Target, the bromodomain of human bromodomain-containing protein 9 (BRD9): NESTPIQQLLEHFLRQLQRKDPHGFFAFPVTDAIAPGYSMIIKHPMDFGTMKDKIVANEYKSVTEFKADFKLMCDNAMTYNRPDTVYYKLAKKILHAGFKMMSKQ

Starting antibody Fv: VH: QVQLVQSGAEVKKPGASVKVSCKASGYTDTNFNINWMRQAPGQGLEWMGWIRMNNGRTTYADKFQGRVTFTLDTSISTAYMELSRLRSDDTAVYYCARLPVLPDNPENYWGQGTLVTVSS VL: DVVMTQSPLSLPVTLGQPASISCRSSQSLLDDEDDNNLHWYLQKPGQSPQLLIYLGSNRASGVPDRFSGSGSGTDFTLKISRVEAEDVGVYYCMQDYQLPFTFGQGTKLEIK

Structure prediction before any mutation:
């Protein structure tokens, strides 16, 4: 029940990042069922739920690794989706806002 | 044209459950949430939560956690809201809605509302 | 929870005259992208709510330019420059900045 200082920091960051997605577009893994051909295009999927699991499992050795996963999640959305779609536009917005937030803290 | 069509009015006794349907049509993909709101007679709007159309995941307002369940039948593009252990103060018009999520292209569509009356 | 407080709750207005509705939030609704996550809805008699203003100041599609929104952070105002008969109804402010999404109590606009 006792978390490490890095886990505590990353849980704080994740909580703040998820507040930028109140409609839950990035909360859970994307599957081929909801995104045709997704696994053929995106080789390294990522989402907030997976990031939470990795924090709990103490898989992040640094803030840099956590930030890389956040960027990966957003980049995946902008790679798979056309620029005029909800996922692309939201990913672009939260990528910028999320890095801005994390750089100030 | 996106349309949200809800099931008809219901009259229920205290302690019962009610299930309201919301059929969505006219959309090009399922990358949106169906939000549920209610409005008691003469009162304002209250958000109850949402269900994600493409995967059935849900979020509930704390006030309704444990009493409300959102479900989805993807084969007929229909979301459902079930409220259990009804009380007289659950009397309200229940709305489903697709609320805006994009800052530069807000789409907003509401169902016509479903009156649920809870009386002895 | 973010509390949204509207004033006035009842607004009788003479046809053709201006109207102004205030909405105050218990927390700032301004996000890191400088968007105010505050929206205005109009519920005309017997109808479902419809979006009027989004992100504090942007008119939704089809909304006449006599409607304007202003304010930032915690204080927001909806103005109608000249009230028409079709403007009758209840106006709600709503925030989607954080869960749970919340609405103001409503302002009932009537022609007197």
């Amino acid at each position: 029940n006792e978390s490490t200082p890095i886990q505590q920091l990353l849980e704080h960051f994740l909580r703040q990042l998820q507040r930028k997605d109140p409609h839950g577009f990035f909360a859970f893994p994307v599957t081929d069922a909801i995104a045709p051909g997704y696994s053929m295009i995106i080789k390294h999927p990522m989402d907030f739920g997976t990031m939470k699991d990795k924090i709990v499992a103490n898989e992040y050795k640094s803030v840099t690794e956590f930030k890389a996963d956040f960027k990966l999640m957003c980049d995946n959305a902008m790679t798979y989706n056309r620029p005029d779609t909800v996922y692309y536009k939201l990913a672009k917005k939260i990528l910028h806002a999320g890095f801005k937030m994390m750089s100030k803290q | 044209q996106v349309q949200l069509v809800q099931s008809g009015a219901e009259v229920k006794k205290p302690g019962a459950s009610v299930k309201v349907s919301c059929k969505a049509s006219g959309y090009t993909d399922t990358n949106f949430n169906i939000n549920w709101m209610r409005q008691a007679p003469g009162q304002g709007l209250e958000w109850m939560g949402w269900i994600r159309m493409n995967n059935g995941r849900t979020t509930y307002a704390d006030k309704f956690q444990g009493r409300v369940t959102f479900t989805l039948d993807t084969s007929i593009s229909t979301a459902y809201m079930e409220l259990s252990r009804l009380r007289s103060d659950d009397t309200a018009v229940y709305y489903c809605a697709r609320l805006p999520v994009l800052p530069d292209n807000p789409e907003n569509y509401w169902g016509q509302g479903t009156l649920v009356t809870v009386s002895s | 929870d973010v509390v949204m407080t509207q004033s006035p709750l009842s607004l009788p207005v003479t046809l053709g005259q201006p109207a102004s509705i205030s909405c105050r939030s218990s927390q700032s609704l301004l996000d890191d992208e400088d968007d105010n996550n505050l929206h205005w809805y109009l519920q005309k008699p017997g109808q479902s709510p419809q979006l009027l203003i989004y992100l504090g100041s942007n008119r939704a599609s089809g909304v006449p330019d006599r409607f304007s929104g202003s304010g930032s952070g915690t204080d927001f105002t909806l103005k109608i420059s000249r009230v028409e008969a079709e403007d009758v109804g209840v106006y709600y402010c709503m925030q989607d900045y954080q869960l749970p999404f919340t609405f103001g109590q409503g302002t009932k606009l009537e022609i007197k």

The site spanned target loops bearing Pro22, His23, Gly24, Phe25, Phe28 and Ile34, and a helical stretch from Val86 to Lys100. At the start, VH covered the loops and the area around Tyr87, while acidic residues of CDR-L1 faced Lys20 and Lys93. Binder residues carry a VH or VL prefix and are numbered sequentially along each chain; residues without a prefix are the target's.

All structures and binding outcomes were computed, not measured. Each step applied one or more swaps to the parent, the best design so far, and swaps were carried forward only where stated.

## Step 1: CDR-H3

Grafting VH Leu102→Phe onto the parent loosened its predicted grip on the target. The leucine had rested against Val86, Lys89 and Leu90, whereas the phenylalanine only grazed Val86 and Lys93. VH Arg52 also lost its hydrogen bond to Tyr87. The rigid ring probably fitted this helical surface less well than the smaller, branched side chain.

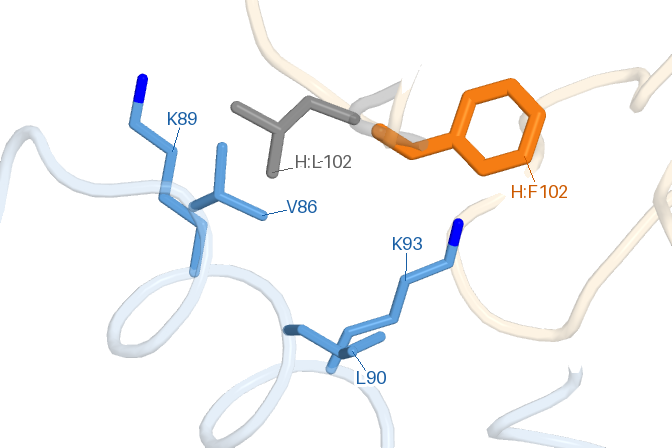
VH Leu102→Phe beside Val86, Lys89, Leu90 and Lys93, with the old side chain gray, the new one orange and target residues blue. Each close-up shows one of several predicted models, with close polar atoms joined by dashes; the discussion ignores those that don't recur across predictions.

## Step 2: CDR-H3 and L3

With VH Asn105→Phe and VL Asp96→Leu in place, predicted engagement improved, and this design became the parent. The asparagine had lacked a steady partner, but the phenylalanine lay against Thr85 and Val86. VL position 96 skimmed Pro22 and His23 both before and after losing its charge. Added nonpolar contact and easier burial were both plausible benefits, though neither swap was tested alone.

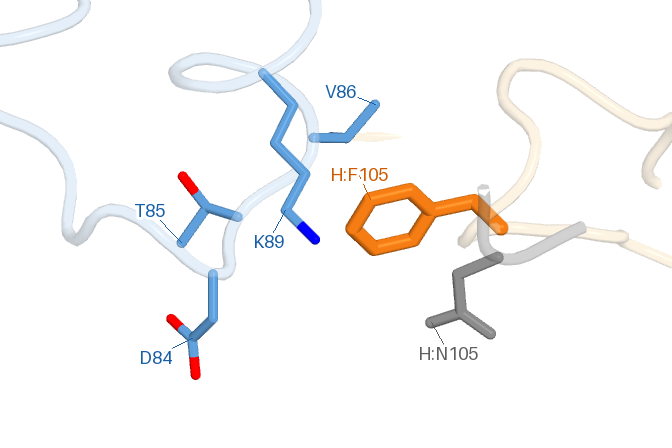
VH Asn105→Phe with Asp84, Thr85, Val86 and Lys89.

## Step 3: CDR-H2, H3 and L3

For VH Trp50→Glu, VH Val101→Ser and VL Gln98→Glu, computed affinity fell far below the parent's. In the parent, VH Trp50 had covered His23 and Gly24 and hydrogen-bonded to the Pro22 backbone, VH Val101 had touched His23 and Phe25, and VL Gln98 had bonded to Arg19. The variant could not be placed reliably, so loss of nonpolar cover around His23 remained only a likely explanation.

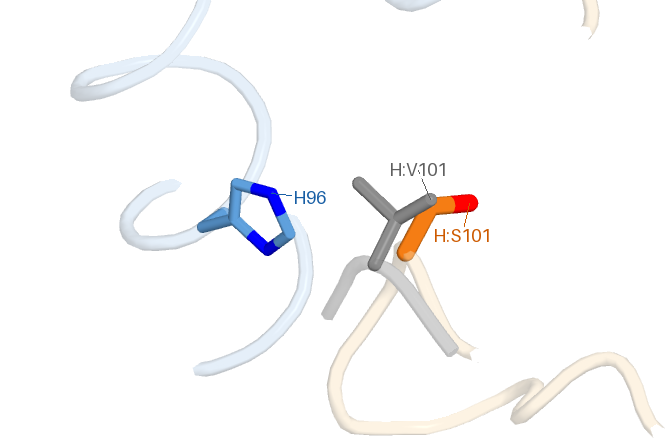
VH Val101→Ser with His96, the old binder overlaid on the new pose.

## Step 4: CDR-H3 and L1

When VH Asn108→Asp, VL Glu33→Asp and VL Asn37→Tyr were made, predicted binding went up, and all three were carried forward. VL Glu33 had leaned on Lys93 and His96; the shorter aspartate formed a salt bridge with Lys93. VL Tyr37 brushed that lysine and VH Leu102 gained contact with it, while VH Asp108 had no steady partner. Better enclosure of Lys93 may have outweighed a lost salt bridge between VL Asp32 and Lys20.

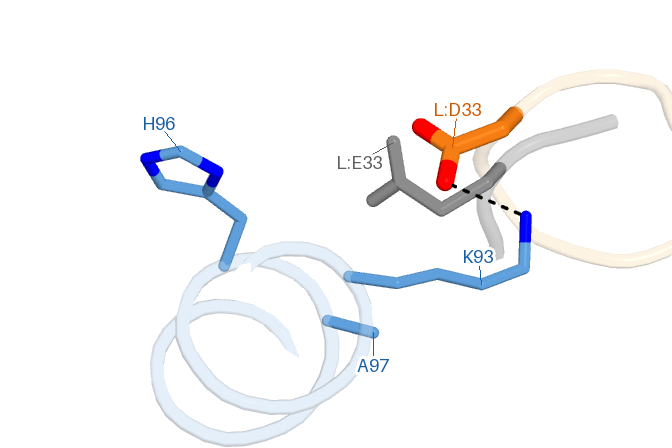
VL Glu33→Asp with Lys93, His96 and Ala97.

## Step 5: CDR-H2

Grafting VH Trp50→Met and VH Arg57→Trp onto the parent weakened its modelled hold. The methionine kept His23 but lost Gly24 and the bond to the Pro22 backbone, for which its side chain had no donor. The new tryptophan reached His23, Gly24 and Ala27 as well as the arginine's partner, Phe28. That wider coverage apparently could not replace the original indole.

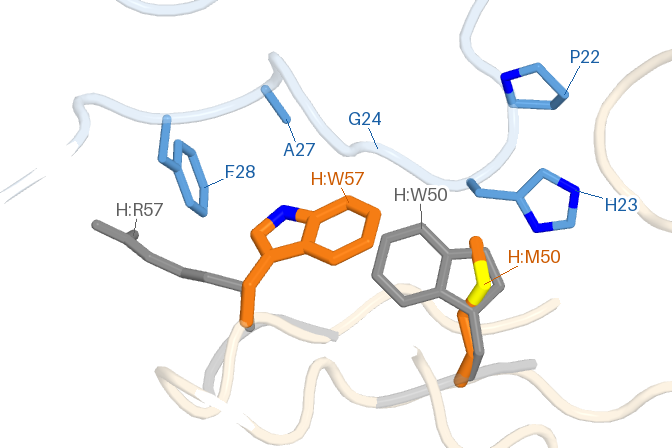
VH Arg57→Trp and VH Trp50→Met with Pro22, His23, Gly24, Ala27 and Phe28.

## Step 6: CDR-H2

With VH Trp50→Ile and VH Arg57→Phe in place, predicted engagement was far worse than the parent's. The isoleucine scarcely reached His23, although the phenylalanine still met Phe28. The binder shifted, gaining CDR-H1 contacts with Asn81, Arg82 and Thr85 while CDR-H2 lost contacts with Phe25, Ile34 and Tyr87. This suggested that VH Trp50 helped set the pose.

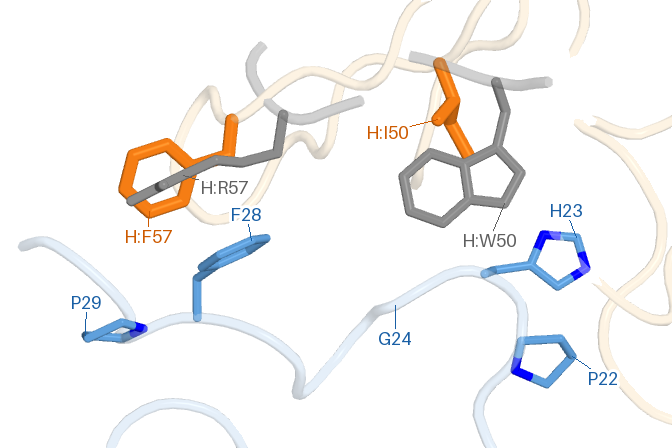
VH Trp50→Ile and VH Arg57→Phe with Pro22, His23, Gly24, Phe28 and Pro29.

## Step 7: CDR-H2, L1 and L3

After VH Arg52→Tyr, VL Asp35→Gln and VL Gln98→Trp, predicted affinity was greatly diminished. The arginine had touched Phe25 and bonded to Tyr87, the aspartate had paired with Lys93, and the glutamine had grazed Arg19 and Pro22. No dependable pose emerged, so the effects of two bulky rings and a missing acid could not be separated.

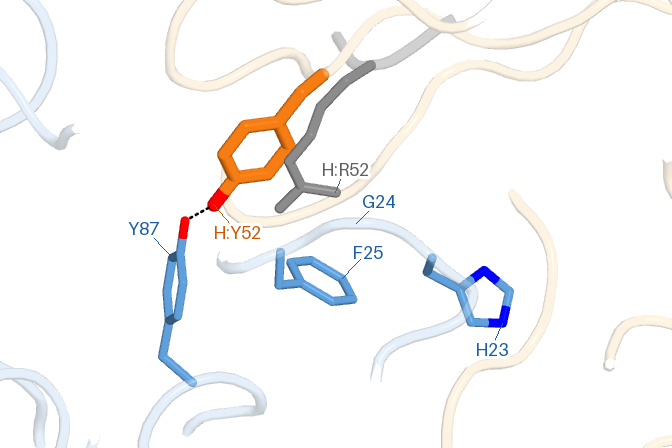
VH Arg52→Tyr with His23, Gly24, Phe25 and Tyr87.

## Step 8: CDR-H1, H2 and L1

When VH Asn31→Ser, VH Asn54→Asp and VL Asp31→Glu were made, computed binding went down slightly. The VH positions kept their contacts with Tyr87 and Ile34. The longer VL Glu31 paired with Lys20 instead of Lys93, and VL Asp33 also lost its bridge to Lys93. An acid's reach therefore seemed to matter along with its charge.

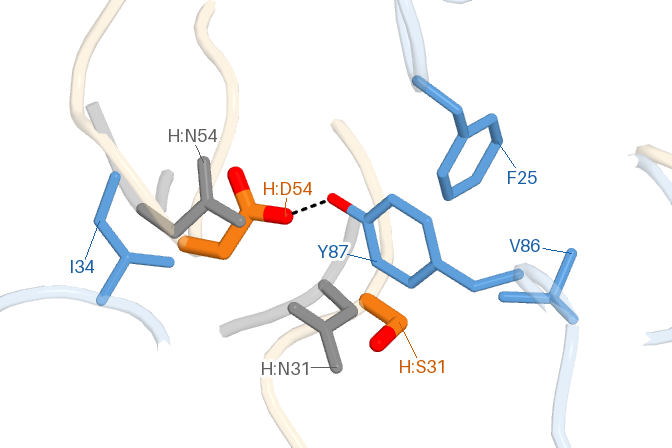
VH Asn54→Asp and VH Asn31→Ser with Phe25, Ile34, Val86 and Tyr87.

## Step 9: CDR-H3 and L3

Adding VH Val101→Thr and VL Gln98→Trp to the parent loosened its predicted grip. Threonine preserved the contacts with His23 and Phe25, and tryptophan settled against Arg19, which the glutamine had only brushed. VH Asn54 lost its bond to Tyr87. Placing a hydroxyl against Phe25 may have been costly, but the two swaps were not separated.

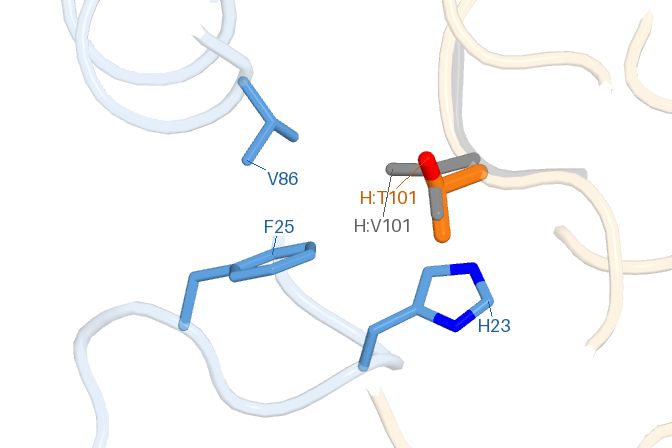
VH Val101→Thr with His23, Phe25 and Val86.

## Step 10: CDR-H1

With VH Asn31→Met in place, the target was predicted to be engaged less well. Both side chains lay against Tyr87, but VH Asn54 lost its contact with Ile34 and its bond to Tyr87. The longer methionine probably disturbed that neighboring arrangement, and gains elsewhere, including a salt bridge from VL Asp32 to Lys20, did not compensate.

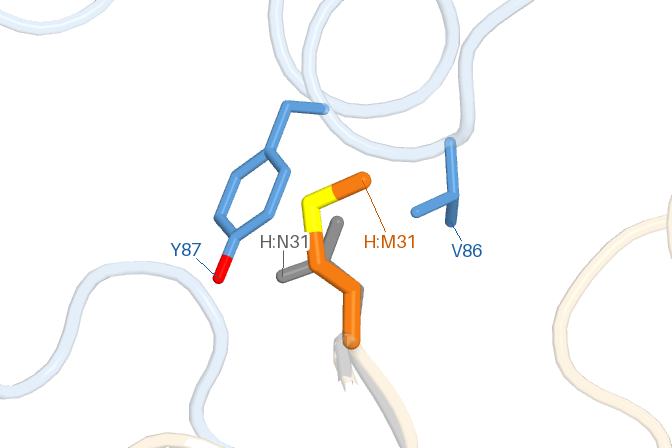
VH Asn31→Met with Val86 and Tyr87.

## Step 11: CDR-H2, H3 and L1

For VH Arg57→Ala, VH Phe105→Tyr and VL Tyr37→Asn, modelled affinity dropped below the parent's. Alanine still touched Phe28, and VH Tyr105 added hydrogen bonds to the backbones of Asp84 and Val86. However, Lys93 lost its light contact with VL position 37, its packing against VH Leu102 and its salt bridge with VL Asp35. That looser setting may have contributed.

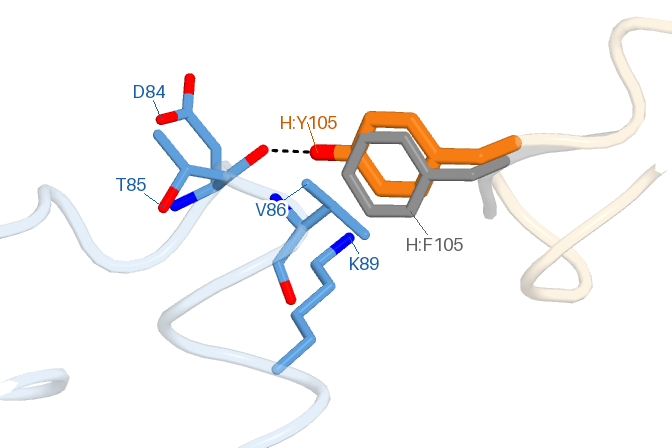
VH Phe105→Tyr with Asp84, Thr85, Val86 and Lys89.

## Step 12: CDR-H2

When VH Arg57→Gln was made, predicted binding stayed about level, and the parent was kept. Glutamine rested on Phe28 as arginine had, suggesting that this contact did not require a positive charge.

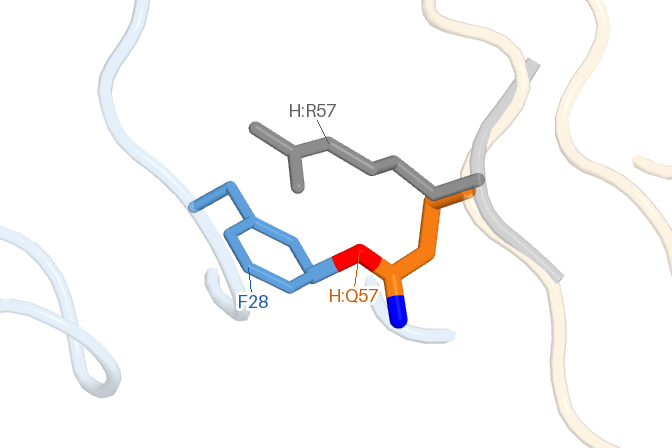
VH Arg57→Gln with Phe28.

## Step 13: CDR-H2

Grafting VH Arg52→Met onto the parent left its computed grip essentially unchanged. Methionine gave up Phe25 and the hydrogen bond to Tyr87, lying instead against Gly24 and Phe28, while VH Asn55 picked up Ile34. New packing apparently offset the lost bond, but the swap was not adopted.

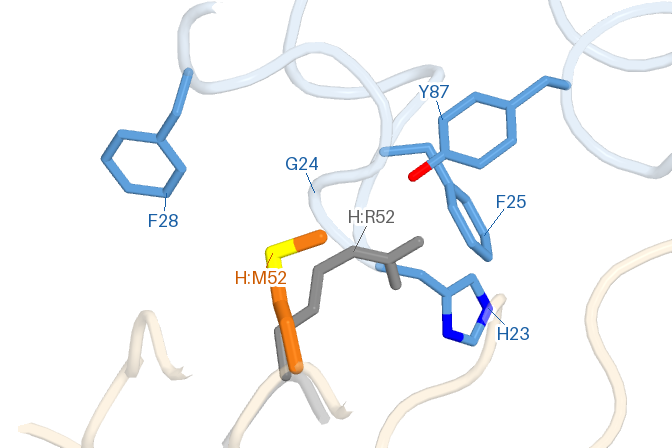
VH Arg52→Met with His23, Gly24, Phe25, Phe28 and Tyr87.

## Step 14: CDR-L3

With VL Leu96→Ser and VL Leu99→Phe in place, modelled engagement was far poorer. Serine kept a faint contact with Pro22 but none with His23, phenylalanine took over the leucine's contact with Pro22, and VH Leu102 lost Lys89. These modest changes did not explain so large a drop.

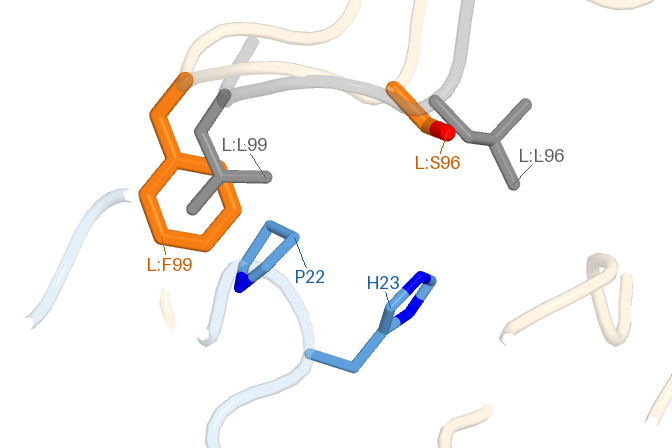
VL Leu99→Phe and VL Leu96→Ser with Pro22 and His23.

## Step 15: CDR-H3 and L1

After VH Val101→Ile and VL Asp33→Gln, predicted affinity was roughly retained, and the parent stood. Isoleucine kept His23 and Phe25 and also reached Val86. Lys93 lost its salt bridges to VL positions 33 and 35, but lay against the glutamine and gained a hydrogen bond from VL Tyr37. These gains may have balanced the reduced charge pairing.

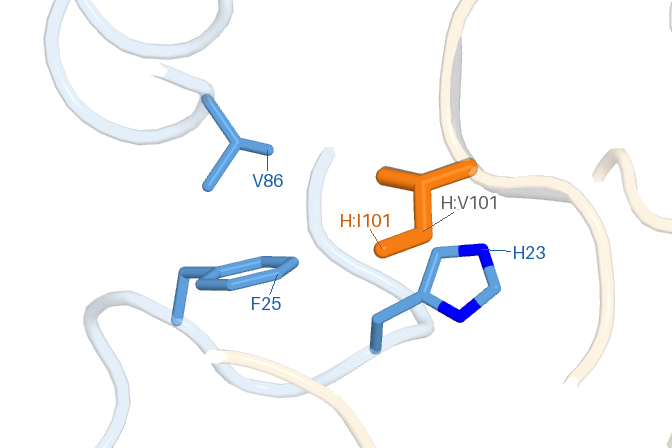
VH Val101→Ile with His23, Phe25 and Val86.

## Step 16: CDR-H1 and H2

When VH Asn33→Asp and VH Trp50→His were made, computed binding fell steeply. The original residues had hydrogen-bonded to the backbones of His23 and Pro22, respectively. Aspartate lacked the amide's donor group, and histidine offered less surface and reach than tryptophan. Either could have released this loop, but the new pose was too uncertain to tell.

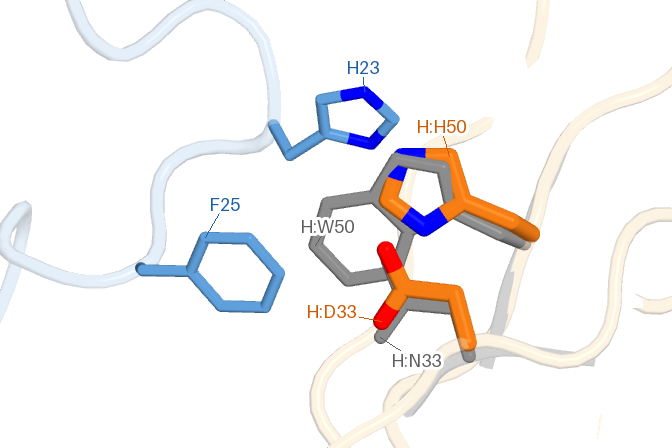
VH Trp50→His and VH Asn33→Asp with His23 and Phe25, the old binder overlaid on the new pose.

## Step 17: CDR-H2 and L1

Adding VH Asn54→Ile and VL Asp35→Gln to the parent weakened its predicted hold. Isoleucine kept Ile34 but could not hydrogen-bond to Tyr87, which bonded to VH Asn31 instead. Glutamine reduced a salt bridge with Lys93 to a glancing contact, and VL Asp33 lost its bridge too. The missing polar interactions were a plausible cause.

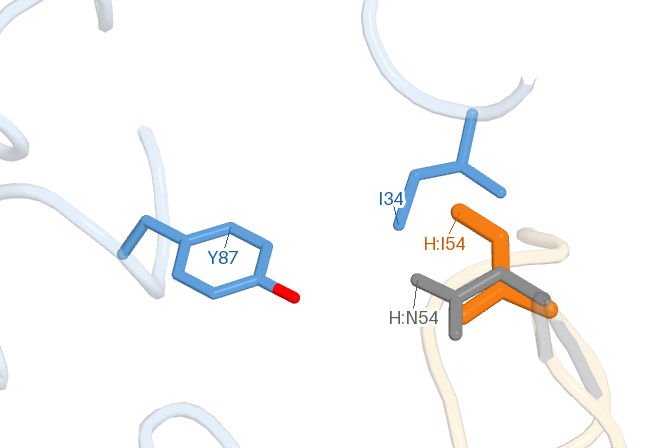
VH Asn54→Ile with Ile34 and Tyr87.

## Step 18: CDR-L1

With VL Leu30→Val in place, predicted engagement was slightly better, and the variant became the parent. Neither residue touched the target steadily, so contacts did not explain the gain. An indirect effect on the neighboring acidic residues was possible.

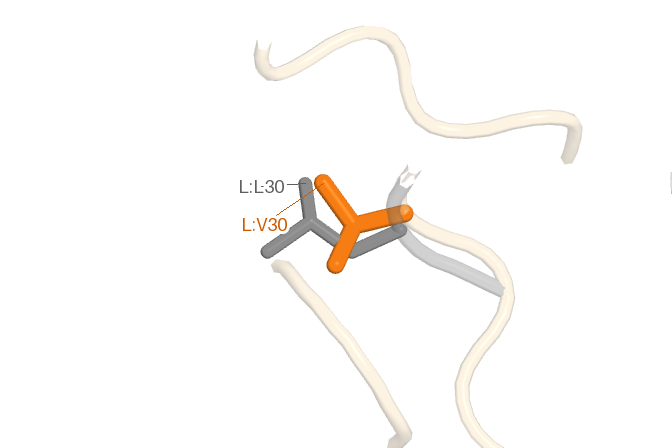
VL Leu30→Val, with no target residue near enough to be drawn.

## Step 19: CDR-H2 and H3

For VH Arg57→Glu and VH Phe105→Tyr, computed affinity was lower than the parent's. Glutamate still met Phe28. Tyrosine kept the ring's contacts, reached Lys89 and bonded to the backbones of Asp84, Thr85 and Val86, while VH Asn54 lost its bond to Tyr87. As in step 11, the new bonds may not have repaid the cost of displacing water, though both designs also altered VH position 57.

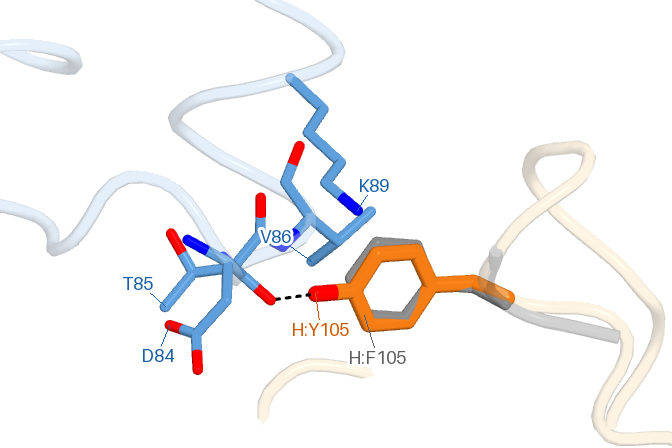
VH Phe105→Tyr beside Asp84, Thr85, Val86 and Lys89.

## The resulting design

The best design came from step 18: VH: QVQLVQSGAEVKKPGASVKVSCKASGYTDTNFNINWMRQAPGQGLEWMGWIRMNNGRTTYADKFQGRVTFTLDTSISTAYMELSRLRSDDTAVYYCARLPVLPDFPEDYWGQGTLVTVSS VL: DVVMTQSPLSLPVTLGQPASISCRSSQSLVDDDDDNYLHWYLQKPGQSPQLLIYLGSNRASGVPDRFSGSGSGTDFTLKISRVEAEDVGVYYCMQLYQLPFTFGQGTKLEIK

It carried VH Asn105→Phe, VH Asn108→Asp, VL Leu30→Val, VL Glu33→Asp, VL Asn37→Tyr and VL Asp96→Leu. It was predicted to bind far better than the starting Fv, with a confidently modelled interface.

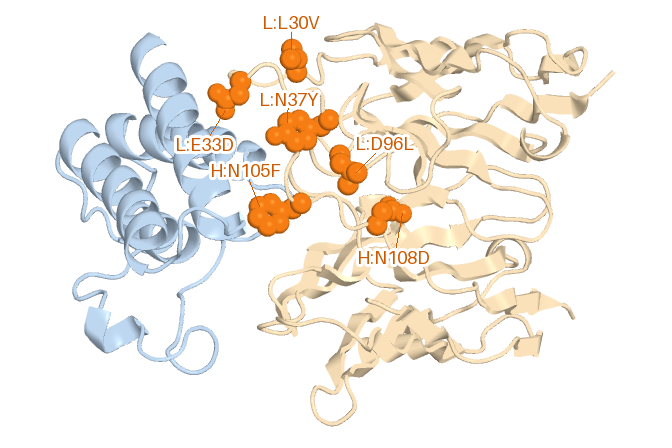
The whole final complex, with the target pale blue, the binder pale orange and side chains that differ from the start as orange spheres.

## What the target wanted

At the loop from Pro22 to Phe25, the predictions favored VH Trp50 and VH Asn33 as backbone hydrogen-bond partners, with nonpolar support from VH Val101, VL Leu96, VL Leu99 and VL Phe101. Around Tyr87 they favored the small polar VH Asn31 and VH Asn54. VH position 52 tolerated methionine, and VH position 57 tolerated glutamine.

Along the helix, they favored aliphatic VH Leu102, aromatic VH Phe105 over Thr85 and Val86, and short acids facing the lysines. In the final model VH Asp104 paired with Lys89, VL Asp32 with Lys100, and VL Asp31, VL Asp33 and VL Asp35 with Lys93.

Single swaps argued against phenylalanine at VH 102 and methionine at VH 31. Combined swaps argued, less directly, against replacing VH Trp50, making VH 101 polar, putting tyrosine at VH 105 or tryptophan at VL 98, changing both CDR-L3 leucines, and removing salt bridges to Lys93 without compensating contacts.